Mutations in a minibinder against a Chloroflexota response regulatory domain-containing protein

Target sequence: MDKVILIVEDDTGLWSMYRHVLRDCTYPLLFARSGDEALTALETKQPVLIFLDIRLPIVSGEDILEKIHQEPRLISTPVVVTTSMREDDIHIPGSYYLRKPIRPETIRDYAERLLHINA

Starting binder sequence: SEAQRQEMLTLLRGQLKMAKKNLRKVEAALRRMGDKGSPEYRRKAFLAANLRFMIRDTEEMIREAEQ

Modelled complex:
């Protein structure tokens, strides 16, 4: 399976930010706009890092996160959840949480550090 | 910068503390479950393993940032 950085985010305006701050990463970026696209990516690719917006249309990001946490291939894959909600209001164990708005440098720093450790 | 490094350390230390708290809760729940072959037991055991990986990664990130 091909290794990717998976970005689950329905706001395509944010895709350019991800492309910019992650432009020097050695893994290709794969974008998913919906839960269905994310599930397809999880079945066909090997994500080495996942950025997941918890607020997705139709299929909730919480449901996607639960499926990630049931997949043995992803047992050690870091998941960074982005949310506009307070941490106390949404807490699913096993993921990093970043509260929006997130500085682009924070995205880059998390990606670089997590990829370095798991490389 | 030193200010950015300290902000990252504060964030990572908070995430580490919460992950350790969550792991203790999950391990306690696993000890109380009677059917260790059930899907519910498997999901919770998977979560414990996932939390252990997260804790190891976060501790390493903290060590690197403290240098």
């Amino acid at each position: 399976m091909d290794k990717v950085i998976l970005i689950v985010e329905d706001d395509t305006g944010l895709w350019s930010m991800y492309r910019h701050v992650l432009r020097d990463c050695t893994y290709p970026l794969l974008f998913a706009r919906s839960g269905d696209e994310a599930l397809t990516a999880l079945e066909t690719k090997q994500p080495v890092l996942i950025f997941l917006d918890i607020r997705l249309p139709i299929v909730s990001g919480e449901d996607i996160l639960e499926k990630i946490h049931q997949e043995p291939r992803l047992i050690s894959t870091p998941v960074v959840v982005t949310t506009s909600m307070r941490e106390d209001d949404i807490h699913i164990p096993g993921s990093y949480y970043l509260r929006k708005p997130i500085r682009p440098e924070t995205i880059r720093d998390y990606a670089e550090r997590l990829l370095h450790i798991n490389a | 910068s030193e200010a950015q490094r300290q902000e990252m350390l504060t964030l990572l230390r908070g995430q580490l503390k919460m992950a350790k708290k969550n792991l203790r809760k999950v391990e306690a729940a696993l000890r109380r479950m009677g059917d260790k072959g059930s899907p519910e037991y498997r999901r919770k055991a998977f979560l414990a393993a996932n939390l252990r990986f997260m804790i190891r990664d976060t501790e390493e990130m903290i060590r690197e940032a403290e240098q």

All structures and mutational effects described here were computed, and none was measured in an experiment.

(1) Changing the binder's N to D at position 50 and M to L at position 61 gave much lower predicted affinity. In helix 2 of the parent, N50 had grazed target H69 and I75, while M61 had packed against target Y96, R113, L114 and I117. The variant could not be placed reliably, so neither mutation could be singled out.

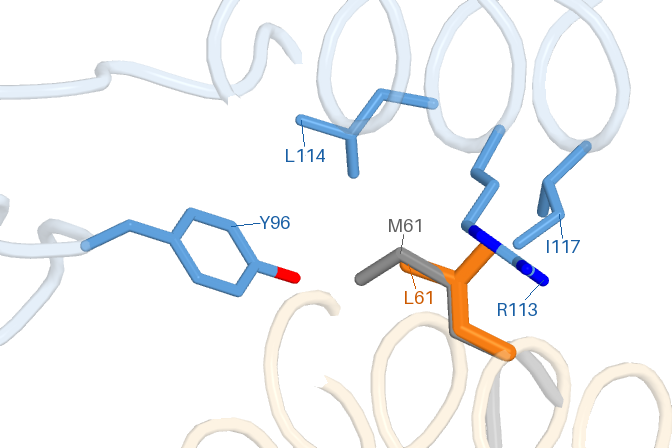
M61L near target Y96, R113, L114 and I117, with the variant overlaid on the parent's pose (old side chain gray, new orange, target residues blue). These views use one predicted model apiece and draw its polar contacts as dashes; the text follows the consensus of the predictions, so the two can differ.

(2) With F to N at both positions 46 and 53, predicted affinity decreased sharply, and no dependable pose emerged. Binder F46 had covered target H69 through P72 and I75, and F53 had rested on target I75 and S76. Small polar amides were probably poor substitutes for this nonpolar cover.

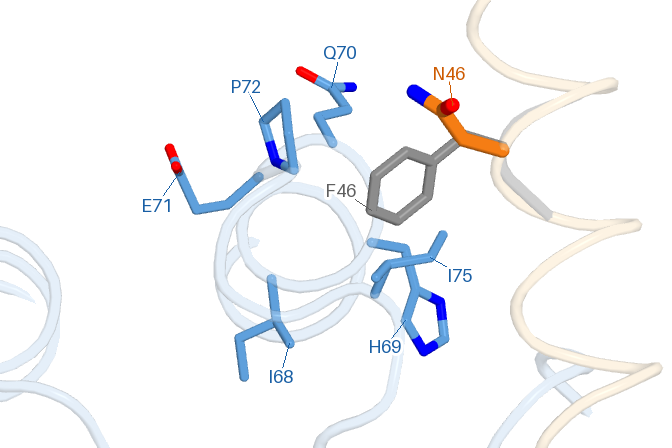
F46N near target H69, Q70, P72 and I75, with the variant overlaid on the parent's pose.

(3) N to D at position 22, in helix 1, increased predicted affinity. Binder N22 had packed against target P93. D22 kept that contact and also packed against and hydrogen-bonded to target H91, a plausible partner for a carboxylate. Binder L12 also reached target Y110. This variant became the parent.

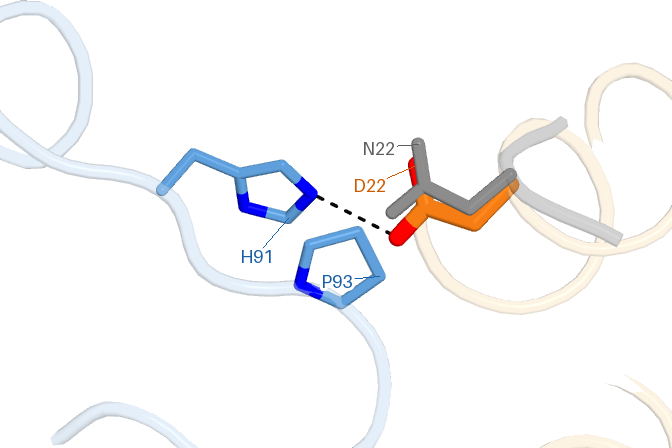
N22D with target H91 and P93.

(4) Predicted affinity was lower with M to Y at position 18 and F to L at position 53. Binder Y18 added target E87 to the existing H91 contact, and L53 still met target I75 and S76. However, hydrogen bonds from binder Q15 to target Y110 and from binder M54 to target Y96 disappeared, as did binder A49's contact with target I75. These indirect losses may have outweighed the gains.

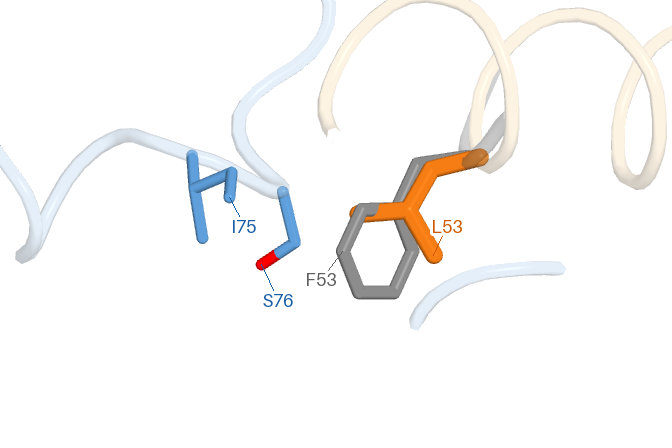
F53L with target I75 and S76.

(5) L to I at position 11 decreased predicted affinity. Binder L11 had packed against target Y110, whereas I11 only brushed it. Branching close to the backbone may have fitted this helical site poorly.

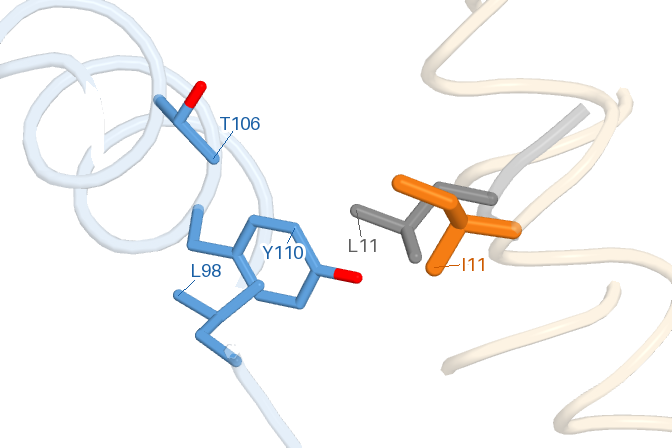
L11I with target L98, T106 and Y110.

(6) Combining Q to D at position 15 with A to R at position 49 gave far lower predicted affinity and no trustworthy pose. Binder Q15 had packed against target Y96 and hydrogen-bonded to Y110 and the Y97 backbone, while binder A49 had touched target I75. The shorter aspartate, which cannot donate such bonds, or the bulky arginine could have been responsible.

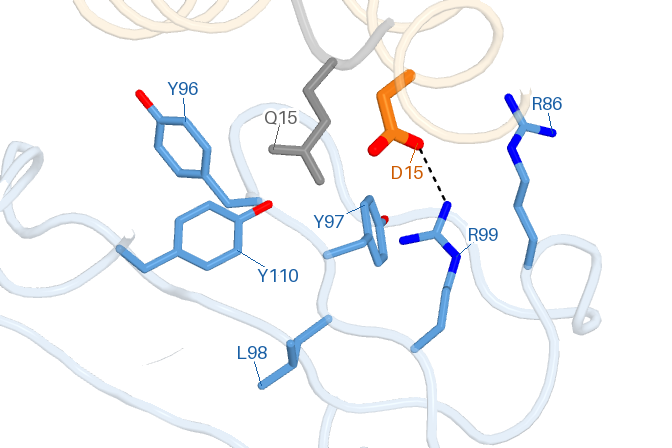
Q15D with target Y96, Y97, L98 and Y110.

(7) After L to A at position 11, predicted affinity was essentially unchanged. Like isoleucine, alanine made little contact with target Y110, so losing that packing did not by itself explain variant 5. New hydrogen bonds from binder Q4 and E64 to target E105 and H116, respectively, may have compensated here. The parent was retained.

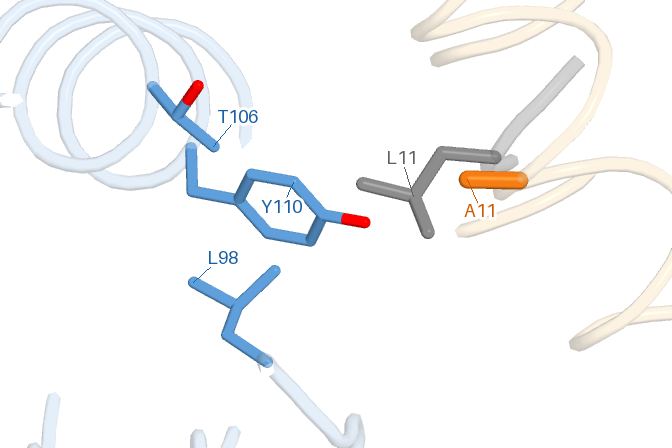
L11A with target L98, T106 and Y110.

(8) D to E at position 57 greatly decreased predicted affinity. Binder D57 had packed against target I117 and hydrogen-bonded to N118, but E57 only skimmed target Y96 and R113. Binder F46 also lost target H69, Q70 and E71, suggesting that helix 2 sat differently in this variant.

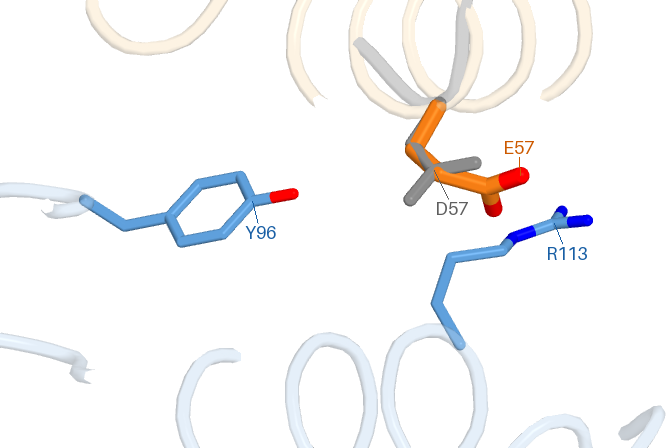
D57E with target Y96 and R113, with the old binder overlaid on the new pose.

(9) Predicted affinity increased with Q to R at position 4 and M to F at position 8. Binder Q4 had scarcely reached the target, whereas R4 packed against target E105 and formed a salt bridge with D109, despite the nearby positive charge of R103. Binder F8 kept methionine's contacts with target D109 and Y110 and added T106 and R113. Either the charge pairing or the broad ring could have helped, and both mutations passed into the new parent.

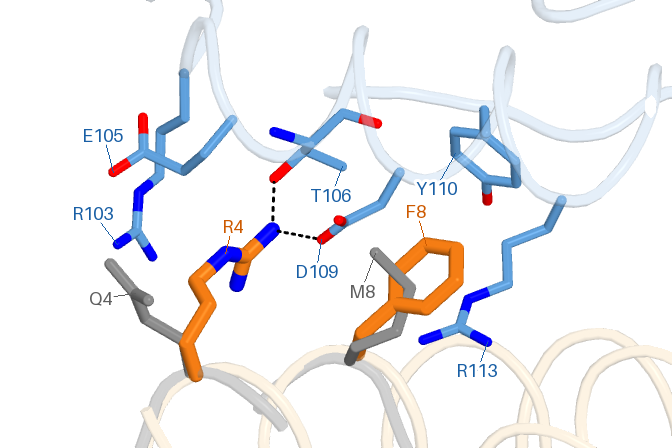
M8F and Q4R with target R103, E105, T106, D109, Y110 and R113.

(10) M to I at position 54, together with R to K at position 56, made predicted affinity much lower. Binder I54 still packed against target G94, S95 and Y96 but lacked the parent's backbone hydrogen bond to Y96. Binder K56 lost arginine's bond to target N118. Packing on target P72 and I75 also receded, so the disturbance apparently spread along helix 2.

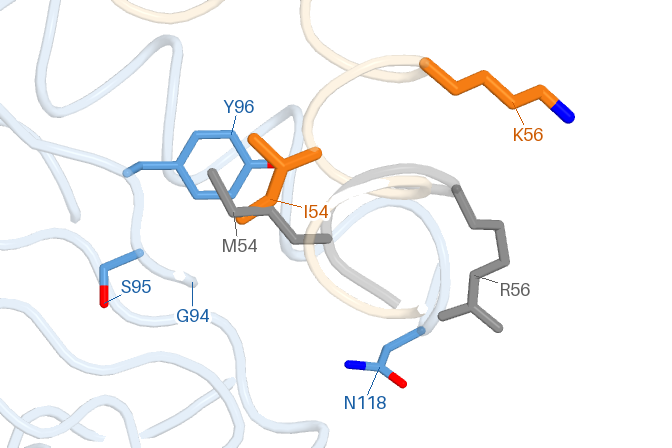
M54I and R56K with target G94, S95, Y96 and N118.

(11) E to D at position 7 and F to L at position 46 left predicted affinity about the same. Binder D7 lost the salt bridge to target R103. Binder L46 gave up target P72 but kept Q70 and I75, suggesting that a smaller nonpolar residue sufficed there. Neither mutation was carried forward from this variant.

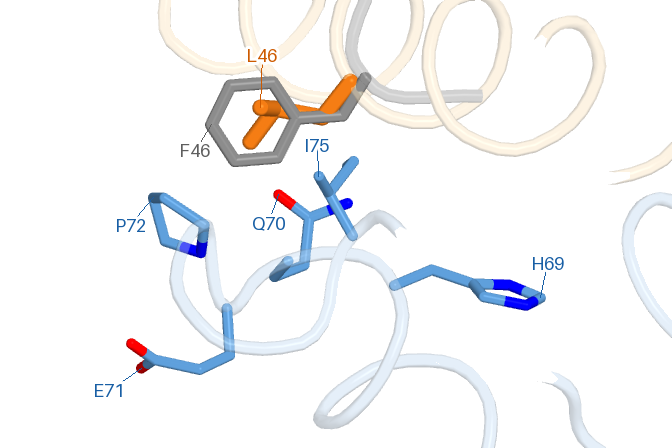
F46L with target H69, Q70, P72 and I75.

(12) Predicted affinity held steady with N to K at position 50 and D to E at position 57. The longer binder K50 packed against target H69 and hydrogen-bonded to the backbone of L74, I75 and T77. Binder E57 traded target I117 for L114 and bonded to Y96 and N118. Glutamate was thus tolerated here, unlike in variant 8, perhaps because lysine or the newer parent compensated. The parent was kept.

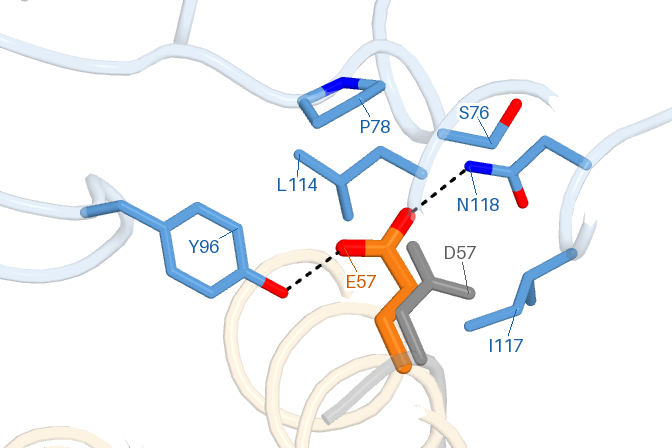
D57E with target Y96, L114, I117 and N118.

(13) L to I at position 47 had no appreciable effect on predicted affinity. Both binder side chains packed against target P93, which seemed to accept either shape. The mutation was not adopted.

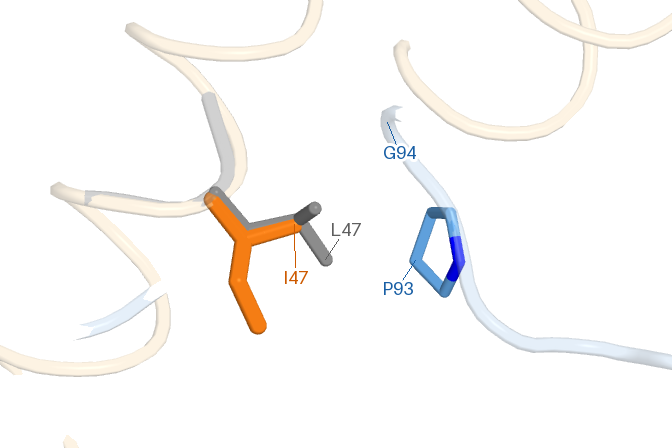
L47I with target P93 and G94.

(14) With Q to H at position 15 and A to H at position 49, predicted affinity was comparable to that of the parent, which was retained. Binder H15 preserved packing against target Y96 and Y97 and hydrogen-bonded to Y110 and the Y97 backbone, apparently standing in for glutamine as a donor. Binder H49 still touched target I75, so that site had room for more than alanine.

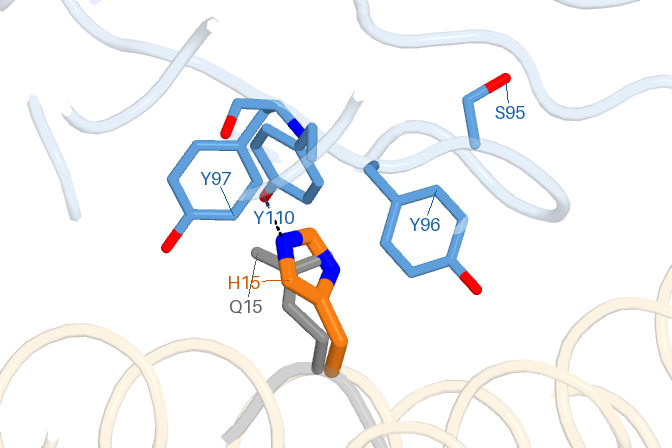
Q15H with target Y96, Y97 and Y110.

(15) D to E at position 22 and R to E at position 43 decreased predicted affinity. Binder E22 kept target P93 but lost the hydrogen bond to H91. Binder E43 bonded to target Q70, which arginine had only grazed, but brought a negative charge near target E66. The lost bond, the repulsion or both may have been costly.

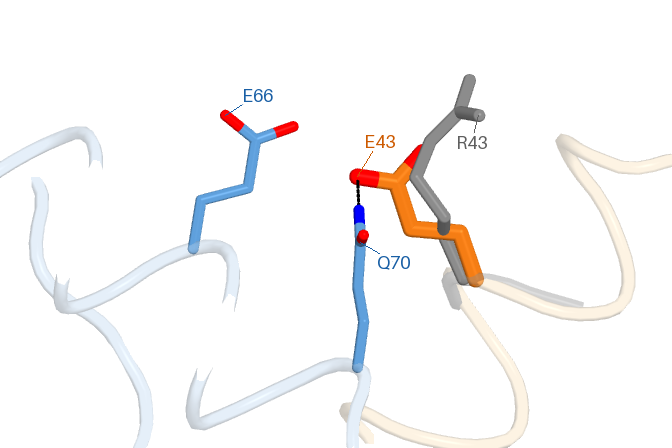
R43E with target E66 and Q70.

(16) E to D at position 7 with N to R at position 50 gave higher predicted affinity. This time binder D7 maintained the salt bridge to target R103. Where asparagine had made only glancing contact, binder R50 packed against target H69 and I75 and hydrogen-bonded to H69 and the backbone of L74, I75, T77 and G94. Its long reach and guanidinium group suit backbone carbonyls, making it the likelier contributor, although it was not tested alone. This variant became the parent.

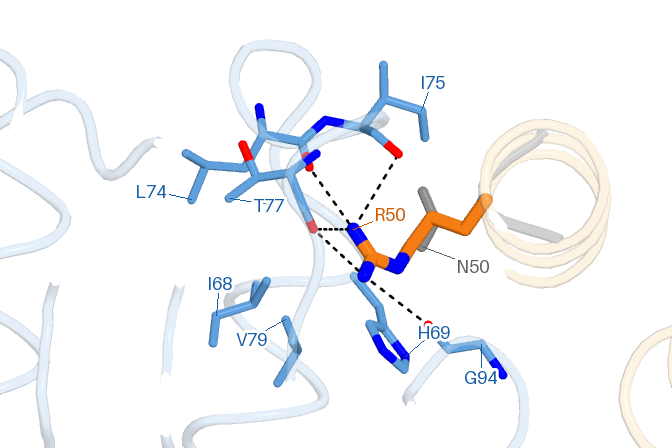
N50R with target H69, L74, I75, T77 and G94.

(17) Predicted affinity decreased markedly with Q to L at position 15 and M to E at position 61. Binder L15 still packed against target Y96 and Y97 but could not bond to the Y97 backbone. Binder E61 gained a salt bridge to target R113 while losing Y96 and L114. The ion pair apparently did not offset the combined loss of hydrogen bonding and nonpolar packing.

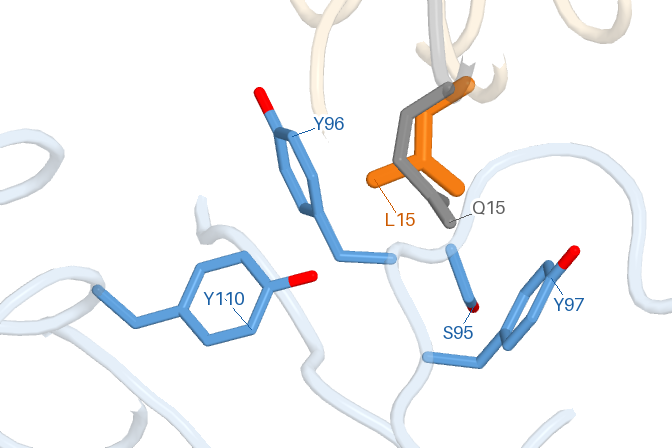
Q15L with target Y96, Y97 and Y110.

Variant 16 was the best design overall, with a confidently modelled interface and much higher predicted affinity than the starting binder. It carried Q to R at position 4, E to D at position 7, M to F at position 8, N to D at position 22 and N to R at position 50.

Final binder sequence: SEARRQDFLTLLRGQLKMAKKDLRKVEAALRRMGDKGSPEYRRKAFLAARLRFMIRDTEEMIREAEQ

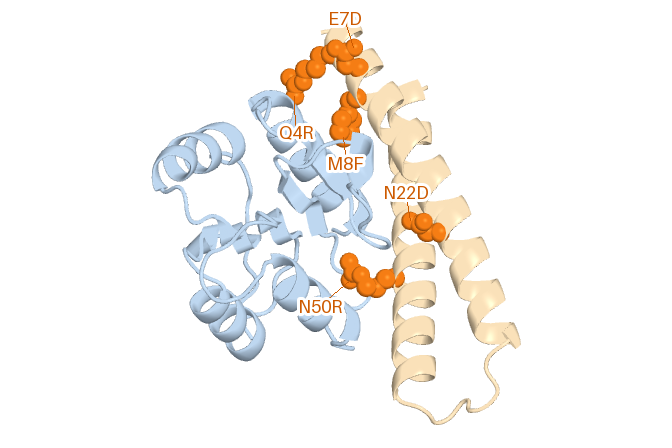
The final complex, with the target pale blue, the binder pale orange and side chains that differ from the start shown as orange spheres.

On binder helix 1, the predictions favored arginine at position 4 beside target D109, paired with an aromatic residue at 8 against target T106 and Y110. They also favored a hydrogen-bond donor, glutamine or histidine, at 15 for the target Y97 backbone, and aspartate at 22 for target H91. On helix 2, they favored nonpolar side chains at 46 and 53 around target I75, arginine at 50 reaching the neighboring target backbone, and methionines at 54 and 61 against target Y96. Positions 7, 47 and 49 accepted some variation.

The predictions disfavored isoleucine at binder position 11 and, unless other changes accompanied it, glutamate at 57. Other warnings came only from paired mutations and were less certain: removing the donor at 15, making 46 and 53 polar, replacing the methionine at 54 or 61, lengthening D22, and placing an acid at 43 near target E66.